The target is a GCN5-related N-acetyltransferase from Puniceispirillum: MTEITTKRLILRQATSRDKSTLVREIGAWDVARWLTRVPYPYTEHHADEFLHIIKDQPFNINIFRQHKLIGGVVLTTDADTQSYELGYWLGASHWGHGYATEAARAFLDIVQKTLDATYIKASYITGNEASAHVLNKLGFQETGTEETYCLPRKKMVTCVTLRLATNI

The starting binder is a nanobody (VHH): EVQLVESGGGLVQAGESLRLSCAASGSISFFSFTGWYRQPPGKQREGVAAIANDDDTDYAESVKGRFAISKANAKNTVYLQMNSLRPEDTAVYYCKVFLGFRDYWGQGTQVTVSS

Predicted complex (target, then binder):
Amino acid sequence: MTEITTKRLILRQATSRDKSTLVREIGAWDVARWLTRVPYPYTEHHADEFLHIIKDQPFNINIFRQHKLIGGVVLTTDADTQSYELGYWLGASHWGHGYATEAARAFLDIVQKTLDATYIKASYITGNEASAHVLNKLGFQETGTEETYCLPRKKMVTCVTLRLATNI
Amino acid sequence: EVQLVESGGGLVQAGESLRLSCAASGSISFFSFTGWYRQPPGKQREGVAAIANDDDTDYAESVKGRFAISKANAKNTVYLQMNSLRPEDTAVYYCKVFLGFRDYWGQGTQVTVSS
């Protein structure tokens, strides 16, 4: 996957040079507690596994600002239904600048032109107002709620579920 | 790549017990967690129980105290012990894992609880 450039950001795959920043940024509790599938504590071993896995996953990329990793954006897949789900995160010190919306919009523009999908799913843990706001700006509409396991919290949580219909 | 097969469902009377099994095609020690979900008739699929790699467990409020999740790594199997079953527990039950940024589901097993 070639890199994606926005007004302020570059979206590209992380490399081993980004490992320490990745561990620090996604491994902060203020970030990890909102991500149901991220191990906590997040270790260098977890980062090594991530860096290996993304080599075969063109839609699993990171968000860079001024050459520094600040977050990630990914499509996960459901093997049973072959559906796609948007995931994204930003390091806590990078919140409040519109970076998540900017990155996810550019990412989704490429995804919608590349993949033959009727819709894209998303979800957020109840109480994550920032994620709710981002998803609303991107045009996602709520479809319900579900109970799911949150690995960092080690407990079941309620998530709001949403979908985005592909345009034209 | 990962195959999950549920078994142990059936028709039972309220108050009875069932044990569901989820057999995995690979080592379950590689999964960060395994979850059990259910889909009641005409309703959305909902989470029921989960077990993490370190054996921590948690449950949906509606089943706490009645259901117990466990695993046997040597058998690559995750279990759901369902006690004191109620008609509201009637659903297709699925196991799920998340591995390599992909969700894997079993085919489901039907549990029907009659009064």
């Amino acid at each position: 996957m070639t890199e994606i450039t926005t007004k302020r950001l570059i979206l590209r795959q992380a490399t081993s040079r980004d490992k320490s920043t990745l561990v620090r940024e996604i491994g902060a509790w203020d970030v990890a507690r909102w991500l149901t599938r991220v191990p906590y504590p997040y270790t260098e071993h977890h980062a090594d596994e991530f860096l290996h896995i993304i080599k075969d996953q063109p839609f699993n990329i990171n968000i860079f600002r001024q050459h520094k990793l600040i977050g990630g954006v990914v499509l996960t897949t459901d093997a049973d239904t072959q559906s796609y789900e948007l995931g994204y995160w930003l390091g806590a010190s990078h919140w409040g600048h519109g970076y998540a919306t900017e990155a996810a919009r550019a990412f989704l523009d490429i995804v919608q032109k590349t993949l033959d999908a009727t819709y894209i799913k998303a979800s957020y843990i109840t109480g994550n107002e920032a994620s709710a706001h981002v998803l609303n700006k991107l045009g996602f509409q709520e479809t319900g709620t579900e109970e799911t396991y949150c690995l960092p919290r080690k407990k079941m949580v309620t998530c709001v579920t949403l979908r985005l219909a592909t345009n034209i | 790549e990962v195959q999950l097969v549920e078994s142990g469902g059936g028709l039972v009377q309220a108050g009875e017990s069932l044990r569901l099994s989820c057999a995995a095609s690979g080592s379950i020690s590689f999964f960060s967690f395994t979850g059990w979900y259910r889909q009641p008739p005409g309703k959305q699929r909902e989470g029921v129980a989960a077990i993490a790699n370190d054996d921590d467990t948690d449950y949906a409020e509606s089943v706490k105290g009645r259901f117990a999740i466990s695993k046997a790594n040597a058998k690559n199997t995750v279990y759901l012990q369902m006690n004191s079953l109620r008609p509201e527990d009637t659903a297709v039950y699925y196991c799920k894992v998340f591995l390599g940024f992909r969700d894997y589901w079993g085919q489901g097993t039907q549990v029907t609880v009659s009064s």

The site spans target Arg37, a helix bearing Phe50 and Ile53, and two stretches, Thr76 to Asp80 and Thr143 to Met156. Below, residues belong to the binder unless marked as the target's, and numbering is sequential rather than by an antibody scheme. All structures and effects on binding are a model's predictions, not measurements. Each round edits the reference, the best design so far.

## Round 1

Problem: Ala50 in CDR2 rests against target Tyr149. What does Ala50Met do?

Solution: Predicted affinity falls sharply. Methionine keeps that contact and adds target Met156, but its bulk may crowd a close fit.

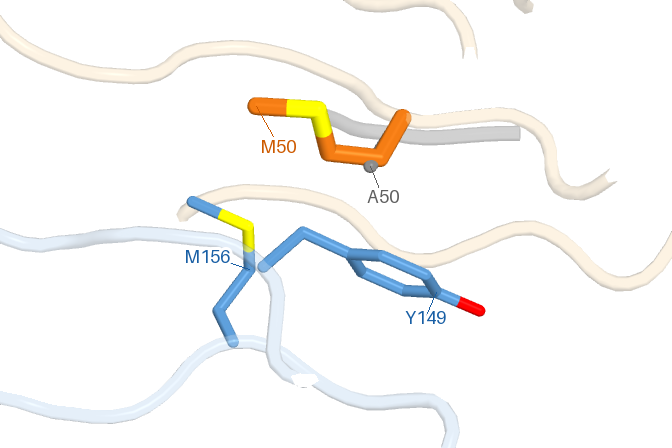
Ala50Met beside target Tyr149 and Met156, with the old side chain gray, the new orange and target residues blue. Only one of the repeated predictions is pictured each time, with dashes for its possible hydrogen bonds; a bond that most other predictions lack is treated as absent in the text.

## Round 2

Problem: Phe33 (CDR1) touches target Tyr149 and Leu151, Ala52 (CDR2) target Tyr149, and Tyr104 (CDR3) target Ala79. How does Phe33Tyr/Ala52Pro/Tyr104Ile fare?

Solution: Computed binding goes down. Tyr33 keeps only target Tyr149, which Pro52 merely grazes, and Ile104 has no lasting partner. Thinner packing is plausible, though no edit is isolated.

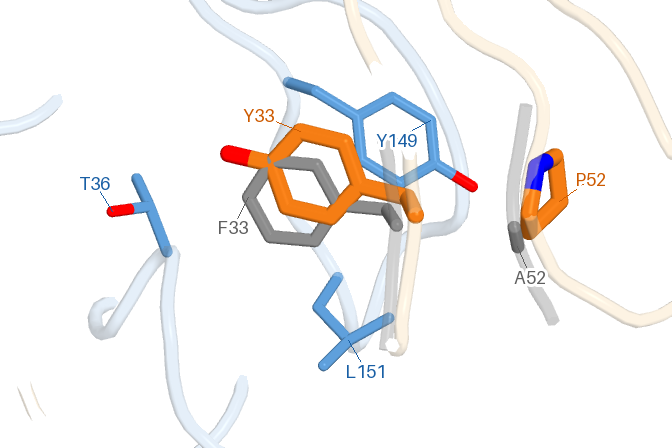
Phe33Tyr/Ala52Pro near target Tyr149 and Leu151.

## Round 3

Problem: Phe101 in CDR3 nestles among target Phe50, Ile53, Gln57, Asn60 and Thr76, bonding backbone to backbone with target Thr77. What follows from Phe101His?

Solution: The modelled interface deteriorates greatly. Histidine retains only target Phe50 and Ile53, and neighboring CDR3 contacts loosen. The smaller, polar ring probably fills this pocket poorly.

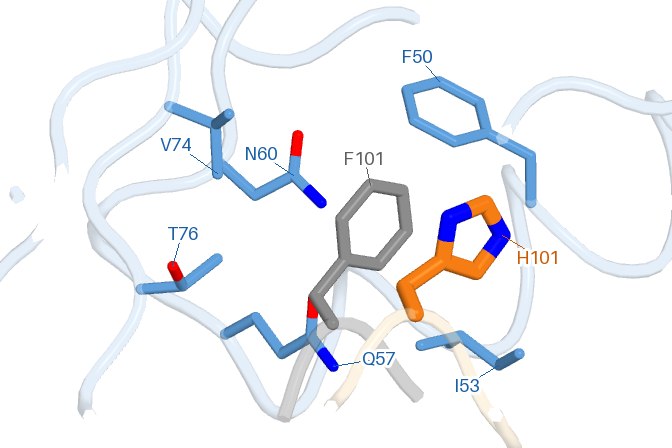
Phe101His among target Phe50, Ile53, Gln57 and Thr76.

## Round 4

Problem: Tyr59 in CDR2 only brushes target Met156. What is the effect of Tyr59Asp?

Solution: Predicted affinity rises, and this design becomes the reference. Aspartate is just as peripheral, so the contacts do not explain the gain.

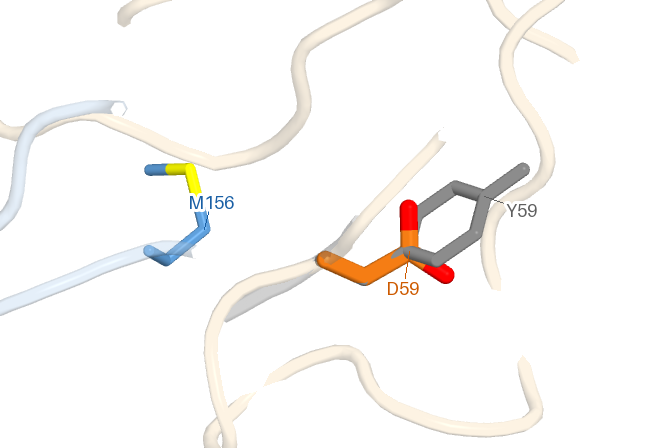
Tyr59Asp near target Met156.

## Round 5

Problem: Phe33 now touches target Arg37, Tyr149 and Leu151. What does Phe33Tyr do alone?

Solution: It is predicted to destabilize the complex. Only target Tyr149 stays in contact with the ring, suggesting that the added hydroxyl is hard to accommodate.

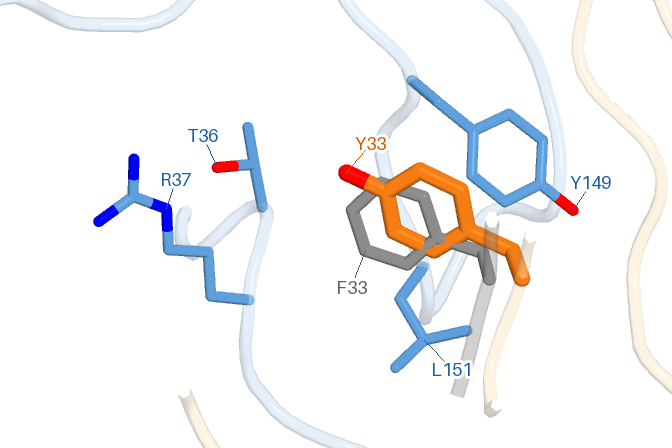
Phe33Tyr beside target Arg37, Tyr149 and Leu151.

## Round 6

Problem: Asp54 (CDR2) forms a salt bridge with target Lys154, Phe101 fills its pocket, and Arg102 grazes target Thr77. How does Asp54Tyr/Phe101Leu/Arg102His compare?

Solution: Computed binding goes down steeply. His102 hydrogen-bonds to target Thr77, but the salt bridge disappears and Leu101 touches only target Gln57. Either loss could contribute.

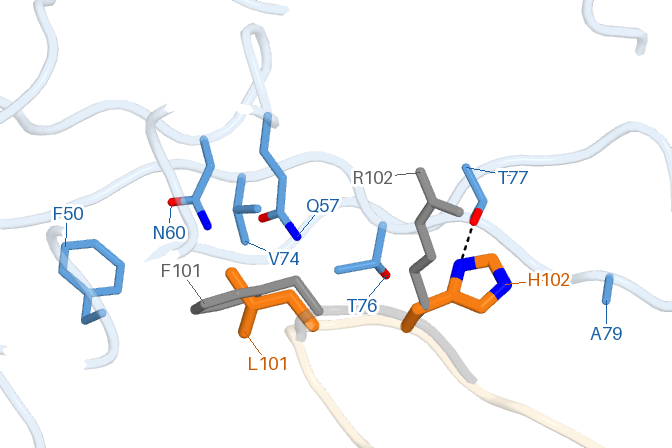
Phe101Leu/Arg102His near target Phe50, Gln57 and Thr77.

## Round 7

Problem: Asp54 pairs with target Lys154, Asp58 lies against target Lys155 and Met156, bonding to the latter's backbone, and the Gly100 backbone bonds to target Gln57. What about Asp54Gln/Asp58Leu/Gly100Tyr?

Solution: The design is less likely to bind, by the model. Leu58 meets target Tyr149, Leu151 and Lys154, while Tyr100 adds target Glu49 and Ile53. This apparently cannot offset losing both aspartates' polar links and the backbone bond between framework Gly47 and target Glu147.

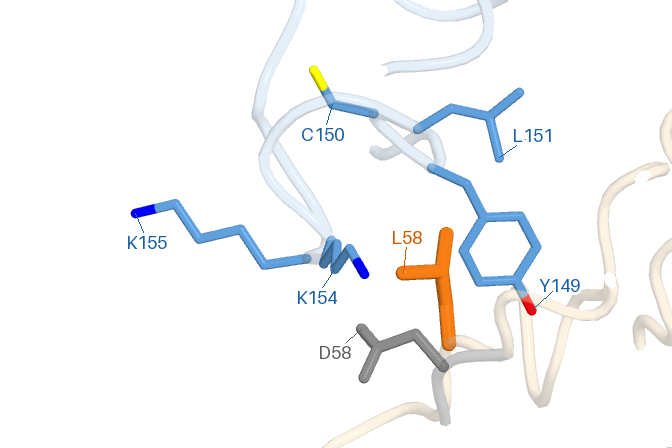
Asp58Leu near target Tyr149, Leu151 and Lys154, with the old binder laid onto the new pose.

## Round 8

Problem: Phe98 in CDR3 lies against target Arg37 and Thr76. What happens with Phe98Leu?

Solution: Predicted affinity falls a long way. Both Leu98 and Phe101 lose target Thr76, so the ring at 98 may brace the loop against that strand.

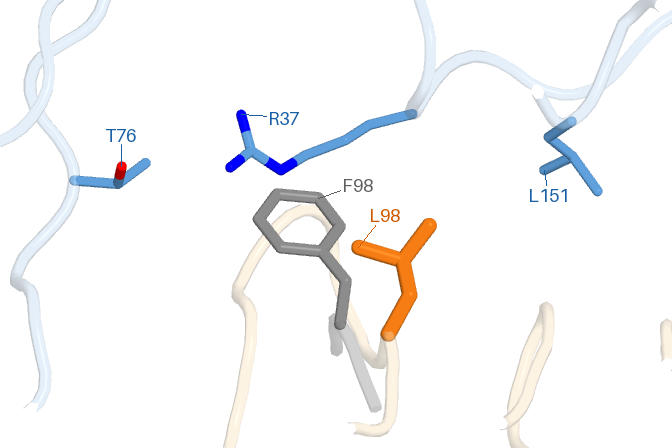
Phe98Leu beside target Arg37, Thr76 and Leu151.

## Round 9

Problem: Asp56 in CDR2 touches target Lys154. How does Asp56Glu fare?

Solution: Computed binding is essentially unchanged, and the reference stays. Glutamate keeps the charge and the contact, and the flexible lysine presumably accommodates its length.

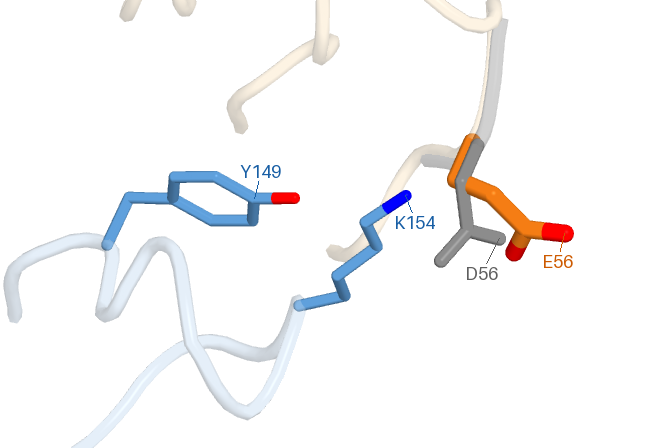
Asp56Glu near target Tyr149 and Lys154.

## Round 10

Problem: In CDR1, Ser29 has no steady partner and Ser32 skims target Leu151, while Arg102 grazes target Thr77. What does Ser29Ala/Ser32Asn/Arg102Val do?

Solution: The modelled interface improves, and all three edits enter the reference. Ala29 stays free, Asn32 settles against target Leu151, Val102 meets target Ala79, and Phe101 regains target Ile53. Closer packing probably helps, but no single edit can be credited.

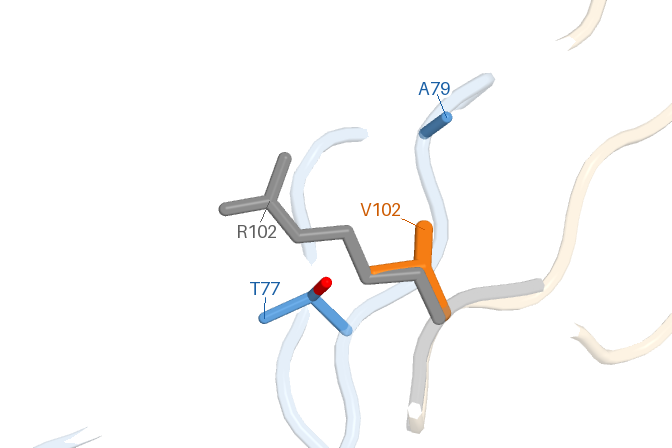
Arg102Val beside target Thr77 and Ala79.

## Round 11

Problem: Asp55 in CDR2 makes no lasting target contact. What comes of Asp55Gly?

Solution: It is predicted to stabilize the complex and is carried forward. Glycine has no partner either, so contacts offer no explanation, though it might ease the loop's turn.

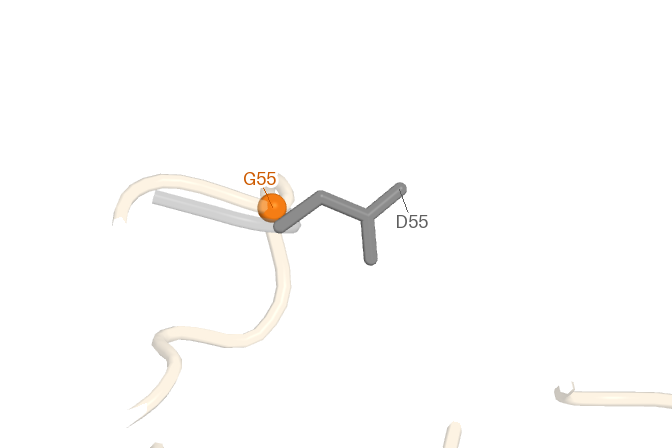
Asp55Gly, with no target residue close enough to draw.

## Round 12

Problem: Phe98 still touches target Arg37 and Thr76. How does Phe98Leu fare in this updated reference?

Solution: Computed binding again goes down sharply. Leucine loses target Thr76, and Gly100 its bond to target Gln57, supporting a bracing role for the ring.

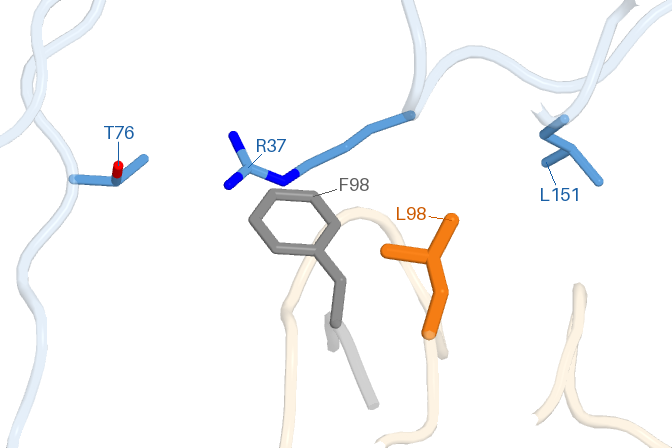
Phe98Leu near target Arg37, Thr76 and Leu151.

## Round 13

Problem: Asp59 just brushes target Met156. What does the reversal Asp59Tyr do?

Solution: Predicted affinity holds about level, so Asp59 stays. Tyrosine makes the same marginal contact. The gain in round 4 may depend on the surrounding sequence or reflect variation in the predictions.

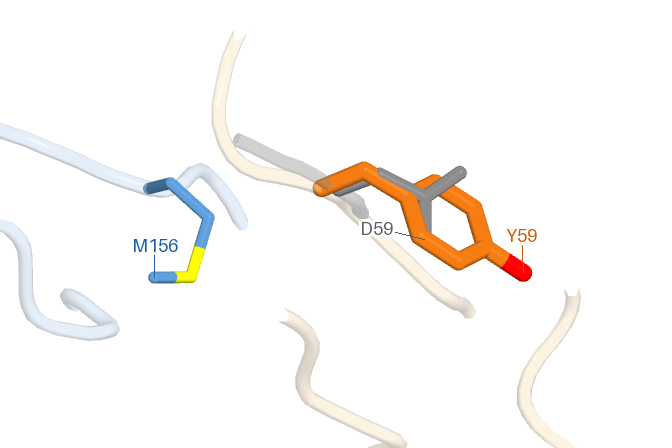
Asp59Tyr near target Met156.

## Round 14

Problem: Phe101 contacts target Phe50, Ile53, Gln57, Asn60 and Thr76. What is the effect of Phe101Met?

Solution: By the model, the design is far less likely to bind. Methionine keeps the backbone bond and reaches target Val74, but loses target Phe50, Ile53 and Asn60. Hydrophobicity alone seems insufficient without a broad ring.

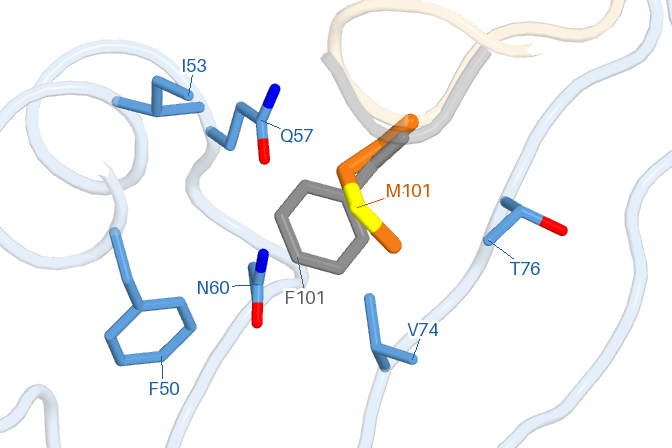
Phe101Met among target Phe50, Ile53, Val74 and Thr76.

## Round 15

Problem: Phe98 spans target Arg37 and Thr76. What follows from Phe98Thr?

Solution: The modelled interface deteriorates severely. Threonine keeps only target Arg37, and the binder shifts, with Asn32 trading target Leu151 for target Pro39. Like leucine, threonine is probably too small to replace the ring.

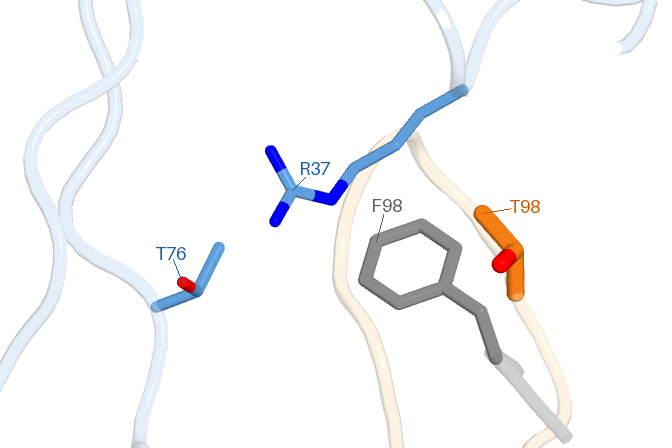
Phe98Thr beside target Arg37 and Thr76.

## Round 16

Problem: Phe33 touches target Arg37, Tyr149 and Leu151, and Asp56 pairs with target Lys154. Asp103 (CDR3) makes a salt bridge with target Arg37 and backbone bonds with target Thr77 and Ala79. How does Phe33Leu/Asp56Tyr/Asp103Pro compare?

Solution: Predicted affinity falls drastically. The model cannot place the binder reliably, so new contacts are unknown. Two acids and a ring are gone, and proline cannot donate a backbone hydrogen bond; any of these could matter.

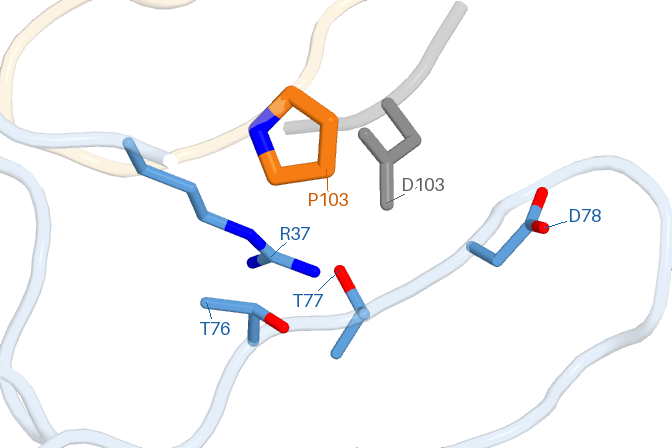
Asp103Pro with target Arg37, Thr76, Thr77 and Asp78.

## What the predictions favor

The best design, from round 11, carries Ser29Ala/Ser32Asn/Asp55Gly/Tyr59Asp/Arg102Val: EVQLVESGGGLVQAGESLRLSCAASGSIAFFNFTGWYRQPPGKQREGVAAIANDGDTDDAESVKGRFAISKANAKNTVYLQMNSLRPEDTAVYYCKVFLGFVDYWGQGTQVTVSS

Its computed binding is far better than the start's, and its interface is modelled with confidence.

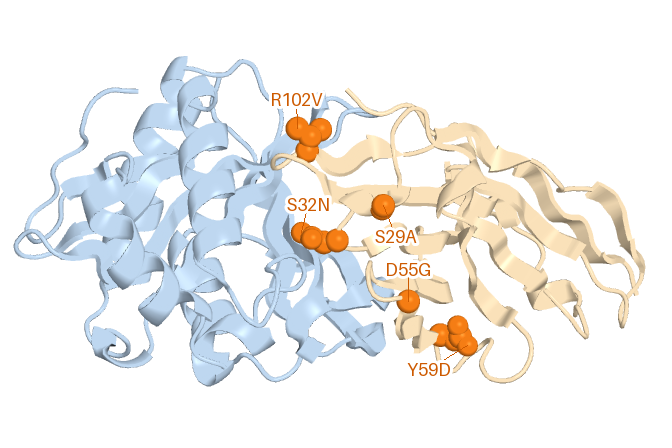
The final complex, with the target pale blue, the binder pale orange and side chains that differ from the start as orange spheres.

The predictions favor three phenylalanines: Phe101 in the pocket by target Phe50 and Ile53, Phe98 across target Arg37 and Thr76, and Phe33 on target Tyr149 and Leu151. They also prefer small Ala50 to methionine.

Acids at 54 and 56 facing target Lys154, along with Asp58 and Asp103, appear worth keeping, though their charges are removed only in combined edits. Framework Tyr37, Gln44, Gly47 and Trp105 supply modelled hydrogen bonds but are untested.

Predicted gains come at the margins, from Gly55, from Ala29, Asn32 and Val102 as a group, and less certainly from Asp59. The model disfavors shrinking the central rings, making them more polar, or trading the acids' polar links for extra bulk.